# Side-chain replacements in a minibinder against a GAF domain-containing protein

The target was a GAF domain-containing protein, or possibly one domain of it: MFQKINDTGSRVDNYEILIKQLDALIADERDEIANLANAAGLLNQFLNDINWVGFYIWKHNELVLGPFQGLPACIRIPYGKGVCGSAVANKETLNVPNVNHFPGHIVCDAASQSEIVIPIFVHGHIYGVLDIDSPILNRFDKTDQHYLETFVAVLSEALEKAHAI

The starting design was an 80-residue minibinder: DLRAKSKSLSDIKKLIKKFLEENGLDDDDNIAKLEEVISLAEEATNDGTYYAQLGNYFLSIDVDTDDGTYEMKLKRLDDQ

Predicted complex (target, then binder):
Amino acid sequence: MFQKINDTGSRVDNYEILIKQLDALIADERDEIANLANAAGLLNQFLNDINWVGFYIWKHNELVLGPFQGLPACIRIPYGKGVCGSAVANKETLNVPNVNHFPGHIVCDAASQSEIVIPIFVHGHIYGVLDIDSPILNRFDKTDQHYLETFVAVLSEALEKAHAI
Amino acid sequence: DLRAKSKSLSDIKKLIKKFLEENGLDDDDNIAKLEEVISLAEEATNDGTYYAQLGNYFLSIDVDTDDGTYEMKLKRLDDQ
């Protein structure tokens, strides 16, 4: 069992440890469900002040709920709808300081106030998204976004090995 | 796509309004959405990004409170 990283060190150092923990955990595993489940669990242990962290997987022109930590969530999210669907459509991270002002926000948990969604690409194609919600406004700053994008990059590499061309 | 970085939200708003007019997207609903996102960015006290959907375009305004700048991107949504 991985220990929760204390925030008594620098945030950067803690994130770098998290990235190393992820890489060590997923490097020799090819099952995508196992790797996504462990990635969600690792993030849930690491991040303070969140209420949901998990994945949506791109299937049949929509996002479908994948492994997650938190309360039961929306099962399917259409292309271009909500933060997750918009992140797929824009092909870039959406970091939303207040979900109540986000156009077309889909409410899955009323406690959520801010949200970051990072698209996951495998071999240049959309695979899904990492989605993280917080009950605190402005939860995710530039440092959070940078390292969460790095986290996704490491995960993408493992997924590419599992989906070798 | 339209992209700009400026210390002036007023200049950014003018650029977006001009783009909306040129593309026939300057209806009352889109103008109201633009005014709201500009107001959110103007009121921001922390770094953050604010979003609006203007017809088939997705607007983001990134606020950098450290150097007092705003970065705007206006991007056409891909059809699925």

Let us begin with the site. At its centre, binder strand residues Tyr51 and Phe58 met a hydrophobic patch around the target's Leu94 and Phe102. On one flank lay the target's Pro97, His101, Asn138 and Lys142. On the other, the binder's C-terminal tail reached toward the target's Tyr79 and Ala89.

All structures here were modelled, so read every effect on binding as a prediction, not a measurement. Each variant was built on the incumbent, the best design up to that point.

## Leu40→Tyr and Leu77→Arg

Together, these replacements were predicted to improve binding, and both were kept. In the second helix, Tyr40 rested against the target's His101, as leucine had. In the tail, Arg77 preserved leucine's contact with target Ala89 and added hydrogen bonds to Ser86, Asn90 and the Gly80 backbone. Either the broader ring or the new polar contacts could have helped.

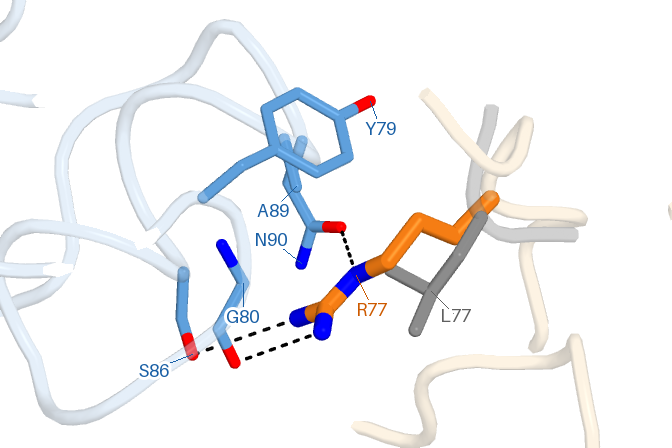
Leu77→Arg near target Gly80, Ser86, Ala89 and Asn90, with the old side chain gray, the new one orange and target residues blue. In every panel, a dashed line is a polar contact in that particular model; the text counts only contacts that most of the models share.

## Asn46→Leu

The predicted effect of Asn46→Leu was positive, and it joined the incumbent. The loop asparagine had only grazed the target's Asn138. Leucine settled against it, and the backbone of neighbouring binder Asp47 gained a hydrogen bond to the same residue. Better packing plausibly seated the loop.

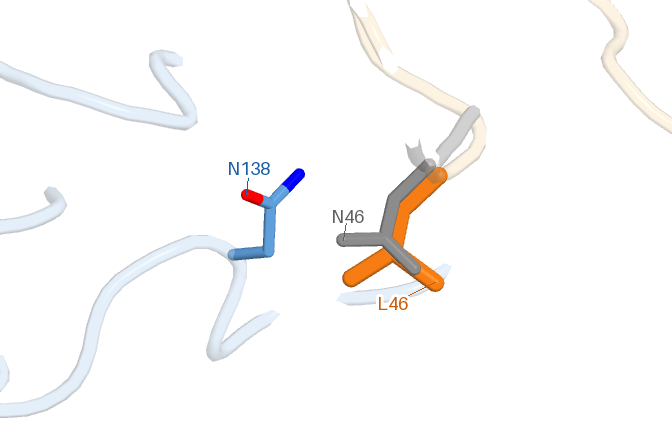
Asn46→Leu beside target Asn138.

## Gly48→Gln and Asp78→Gln

These glutamines were predicted to impair binding and were dropped. Gln48, in the second strand, reached target Pro97 and Asn138, while Gln78 made a backbone hydrogen bond to target Tyr79. However, binder Asp47 lost its bond to Asn138, and binder Tyr51 lost contact with target Pro103. A side chain in place of glycine may have displaced the adjoining loop.

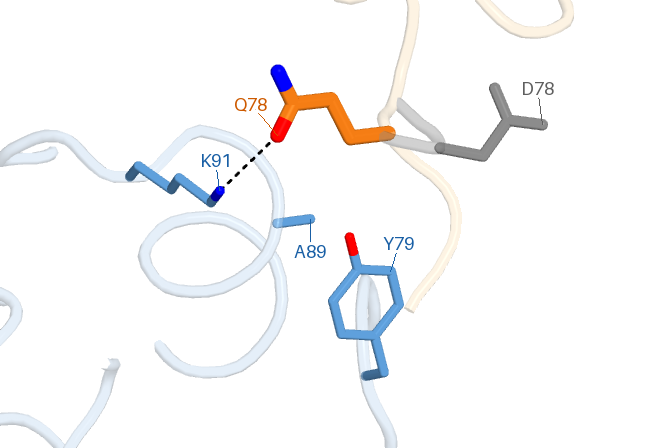
Asp78→Gln with target Tyr79, Ala89 and Lys91.

## Arg77→Asn and Asp78→Ser

This pair had a negative predicted effect, so the incumbent stood. Ser78 found hydrogen bonds to the target's Ala89 backbone, but Asn77 gave up arginine's bonds to target Gly80 and Ser86 and scarcely reached Ala89. Asparagine was probably too short for those bonds and too polar to compensate by packing.

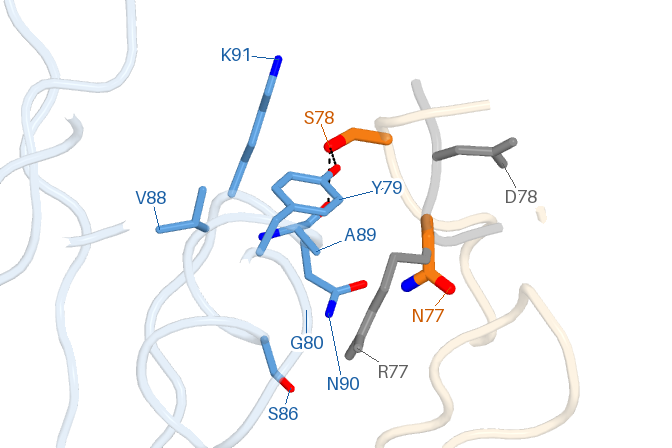
Arg77→Asn and Asp78→Ser among target Tyr79, Gly80, Ser86, Ala89, Asn90 and Lys91.

## Gln53→Val and Arg77→Phe

Here the predicted effect was strongly negative, and neither replacement survived. Gln53 had lain against target Pro103, and Arg77 had donated hydrogen bonds that phenylalanine's ring could not. The variant could not be placed reliably on the target, so its contacts offered no way to divide the blame.

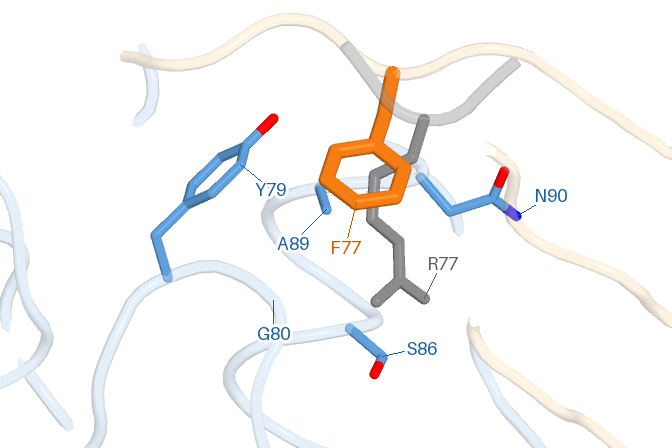
Arg77→Phe with target Gly80, Ser86, Ala89 and Asn90.

## Ala52→Leu and Arg77→Leu

Introducing these leucines was predicted to impair binding, and the incumbent remained. Leu52, in the second strand, pressed against target Pro103, while Leu77 traded hydrogen bonds for packing against target Ala89 and Asn90. Meanwhile, binder Tyr51 shifted from target Pro103 toward Asn95, and binder Phe58 lost target Phe102. Added bulk at position 52 may have disturbed these central rings.

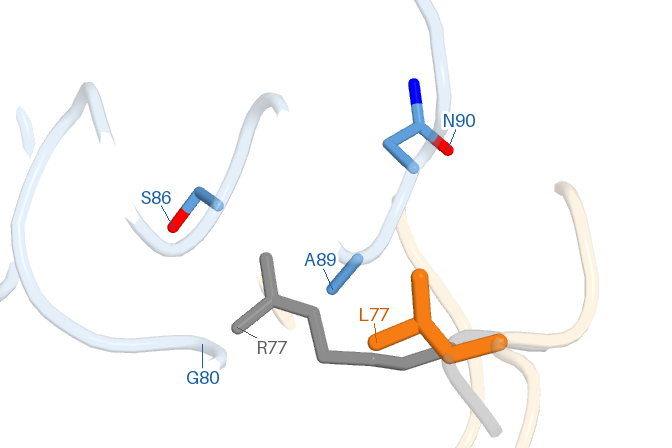
Arg77→Leu beside target Gly80, Ser86, Ala89 and Asn90.

## Tyr50→Leu and Phe58→Leu

Exchanging both rings for leucine was predicted to impair binding severely, and the variant was discarded. Tyr50 had covered target Pro97, while Phe58 had spanned target Asn90, Leu94 and Phe102. No dependable arrangement of the complex emerged. Leucine perhaps filled too little of the central patch, though either replacement could have contributed.

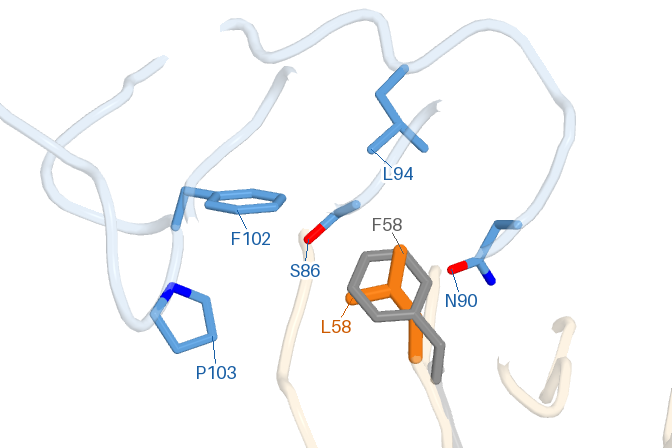
Phe58→Leu with target Asn90, Leu94 and Phe102.

## Glu71→Ser and Asp79→Pro

With a positive predicted effect, this variant became the incumbent. Position 71, in the fourth strand, made no lasting target contact before or after, and binder Pro79 merely brushed target Tyr79. The binder's Gln80 did gain a hydrogen bond to the target's Asn61 backbone, although some packing was lost elsewhere. Proline may have steadied the tail, but the contacts explained little.

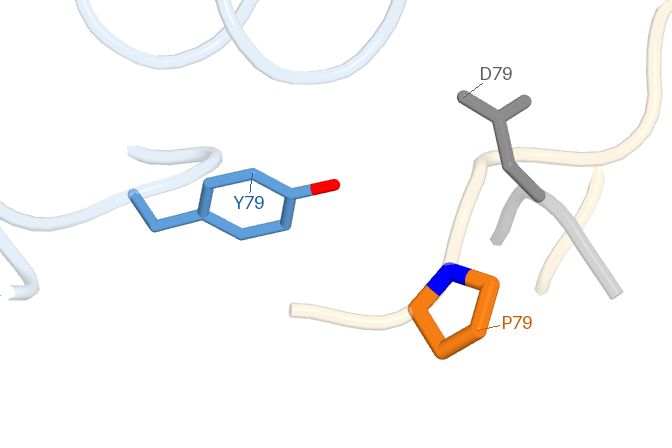
Asp79→Pro near target Tyr79, with the old binder laid onto the new pose.

## Asp47→Thr and Phe58→Trp

The predicted effect of these replacements was negative, and both were set aside. Binder Trp58 kept phenylalanine's partners and added target Ser86 and Pro103, while new salt bridges formed elsewhere. Thr47 touched target Lys142 but lacked the backbone bond to target Asn138. That loss, or strain from the larger ring, may have outweighed the gains. Notice that extra contacts did not guarantee improvement.

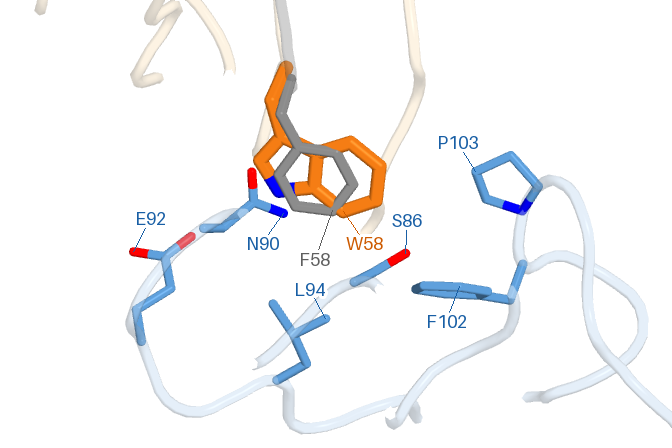
Phe58→Trp among target Ser86, Asn90, Leu94, Phe102 and Pro103.

## Tyr50→Glu and Asp78→Pro

This combination was predicted to improve binding and was carried forward. Position 50 changed partners: tyrosine had rested on target Pro97, whereas glutamate lay against target His101 and hydrogen-bonded to it, a natural pairing for a carboxylate. Pro78 kept the backbone bond to target Tyr79 while surrendering a salt bridge to target Lys91. The histidine bond, a stiffer tail, or both could account for the gain.

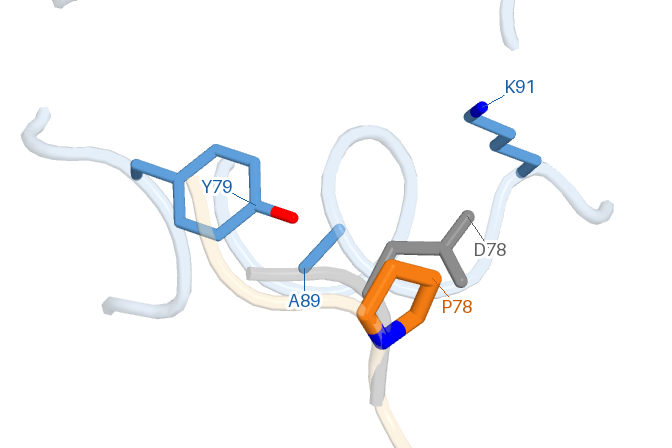
Asp78→Pro with target Tyr79, Ala89 and Lys91.

## Tyr40→Thr

On its own, Tyr40→Thr had a strongly negative predicted effect, so tyrosine stayed. Threonine hardly reached the target's His101, and binder Glu50 also lost both its packing and its hydrogen bond there. The large side chain at position 40 apparently supported the whole arrangement around that histidine.

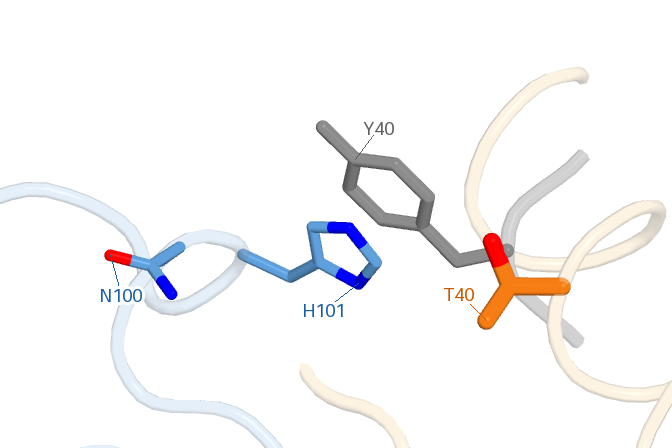
Tyr40→Thr beside target Asn100 and His101.

## Arg77→Leu

Restoring leucine alone left predicted binding essentially unchanged, and the incumbent kept arginine. The hydrogen bonds to target Gly80 and Ser86 disappeared, but Leu77 nestled against target Ala89 and Asn90, and binder Phe58 picked up Ser86. Packing seemed to compensate. In hindsight, this pointed toward Tyr40 for the first gain and Leu52 for the earlier loss, although those backgrounds differed.

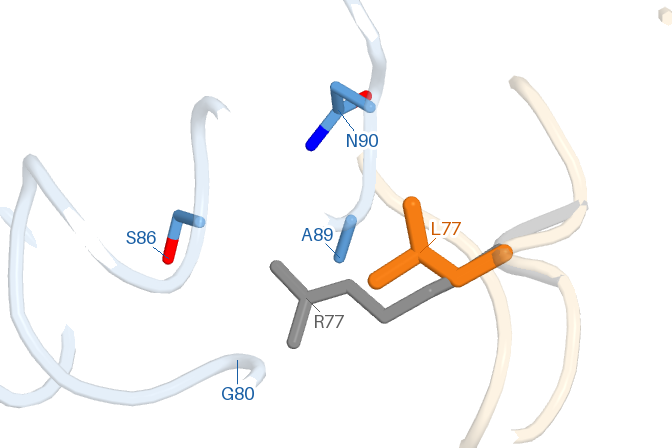
Arg77→Leu with target Gly80, Ser86, Ala89 and Asn90.

## Tyr51→Lys and Arg77→His

These replacements were predicted to impair binding greatly, and neither was retained. Tyr51 had contacted the target's Leu94, Asn95, Val96 and Phe102 and hydrogen-bonded to the Asn95 backbone. A flexible, charged lysine was probably a poor fit for that largely nonpolar surface. Still, no trustworthy bound structure emerged, and His77 may have shared responsibility.

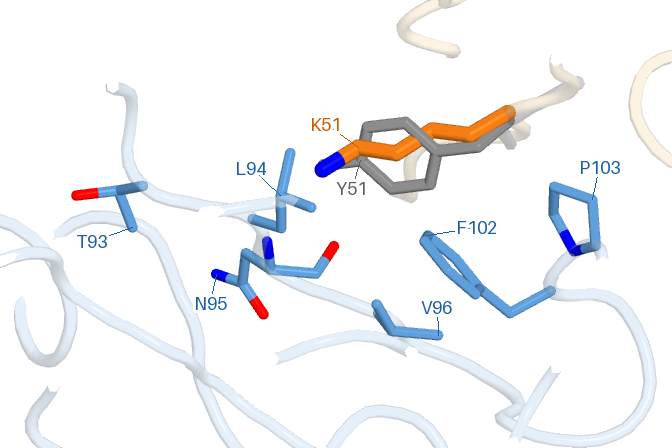
Tyr51→Lys near target Leu94, Asn95, Val96 and Phe102, with the variant laid onto the earlier design's pose.

## Asp1→Glu and Arg77→Leu

The predicted effect was roughly neutral, leaving the incumbent in place. Neither acid at the binder's N-terminus engaged the target steadily. Leu77 again exchanged arginine's hydrogen bonds for packing against target Ala89 and Asn90, reinforcing the idea that either chemistry could serve here.

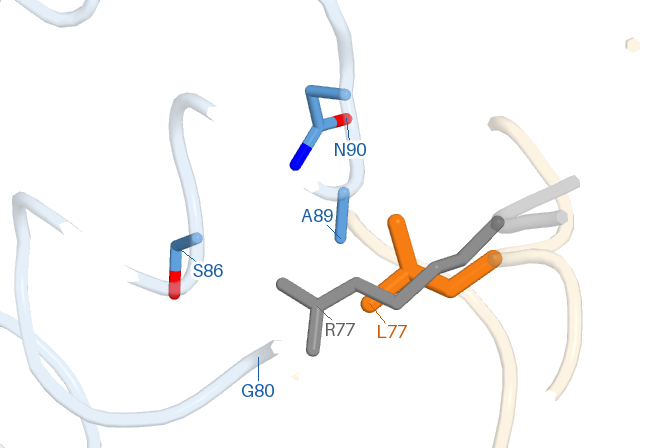
Arg77→Leu near target Gly80, Ser86, Ala89 and Asn90.

## Leu46→His and Asp64→Met

This variant made little difference to predicted binding and was not adopted. His46 leaned on target Asn138 as leucine had, while position 64, in the third strand, stayed without a steady partner. Binder Asp47 lost its backbone bond to Asn138, suggesting that this bond was dispensable and unlikely by itself to explain the earlier setbacks.

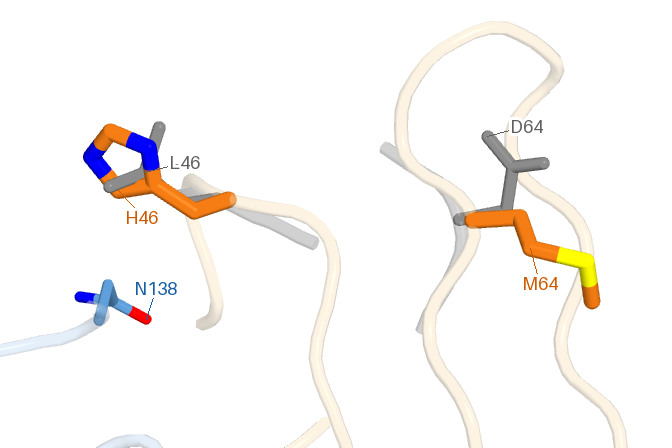
Leu46→His and Asp64→Met, with target Asn138.

## Glu50→Trp

Tryptophan at position 50 was predicted to impair binding, so glutamate remained. The ring returned to target Pro97, the original tyrosine's partner, and abandoned target His101. Because this replacement came alone, it gave more direct evidence that engaging the histidine was worth more than covering the proline.

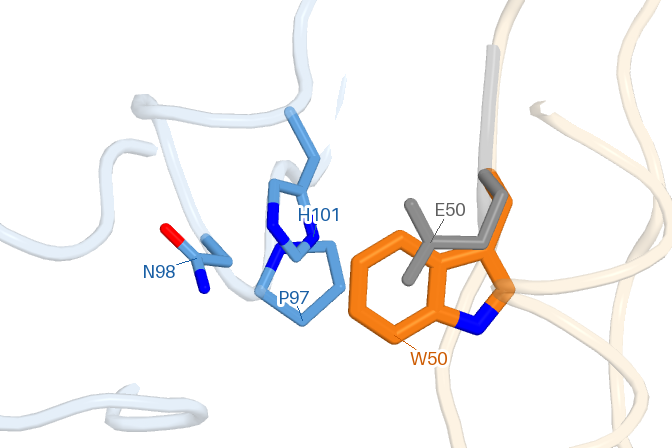
Glu50→Trp with target Pro97, Asn98 and His101.

## Phe58→Thr

A strongly negative predicted effect ruled out Phe58→Thr. Threonine hydrogen-bonded to target Asn90 but lost phenylalanine's contacts with Leu94 and Phe102. The tail changed too: binder Arg77 and Pro78 turned toward Asn90 and lost their respective bonds to target Gly80 and Tyr79. New polar contacts apparently could not replace a ring on the hydrophobic patch.

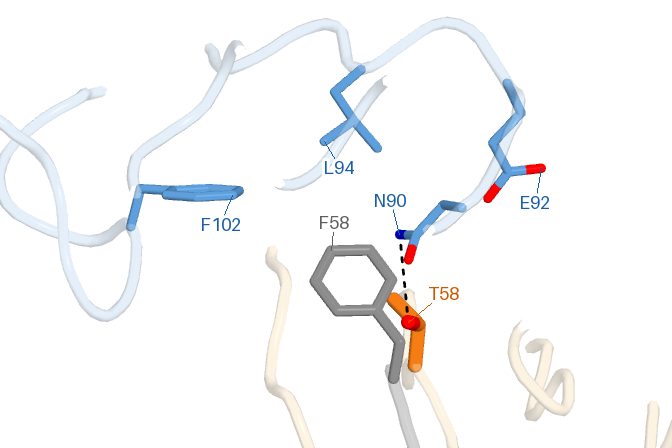
Phe58→Thr beside target Asn90, Glu92, Leu94 and Phe102.

## What this target wanted from a binder

The best design overall was the incumbent established by Tyr50→Glu and Asp78→Pro: DLRAKSKSLSDIKKLIKKFLEENGLDDDDNIAKLEEVISYAEEATLDGTEYAQLGNYFLSIDVDTDDGTYSMKLKRRPPQ

It also carried Leu40→Tyr, Asn46→Leu, Glu71→Ser, Leu77→Arg and Asp79→Pro. Its predicted binding was far better than that of the starting design, and its interface was modelled with confidence.

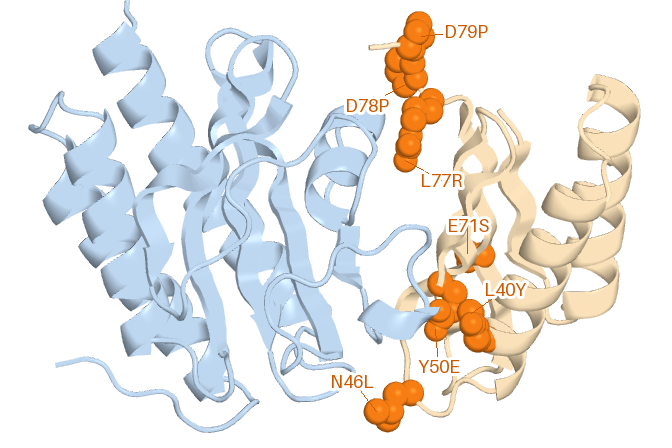
The final complex, with the target pale blue, the binder pale orange and side chains that differ from the start as orange spheres.

So what should we take away? The predictions favored an aromatic centre, with binder Tyr51 and Phe58 covering the target's Leu94 and Phe102. Beside it, they favored surrounding target His101 with a large side chain, Tyr40, and a hydrogen-bond acceptor, Glu50.

The edges were more forgiving. Binder position 46 accepted leucine or histidine against target Asn138, and position 77 accepted arginine or leucine against target Ala89. Prolines at binder positions 78 and 79 accompanied gains, although neither was tested alone.

The clearest things to avoid were a small polar residue such as threonine at binder position 40 or 58, and tryptophan at 50. Lysine at 51 and extra bulk at 48, 52 or 58 were also suspect, though seen only in pairs. Above all, the predictions favored preserving the contacts with the hydrophobic patch and His101 over adding new ones elsewhere.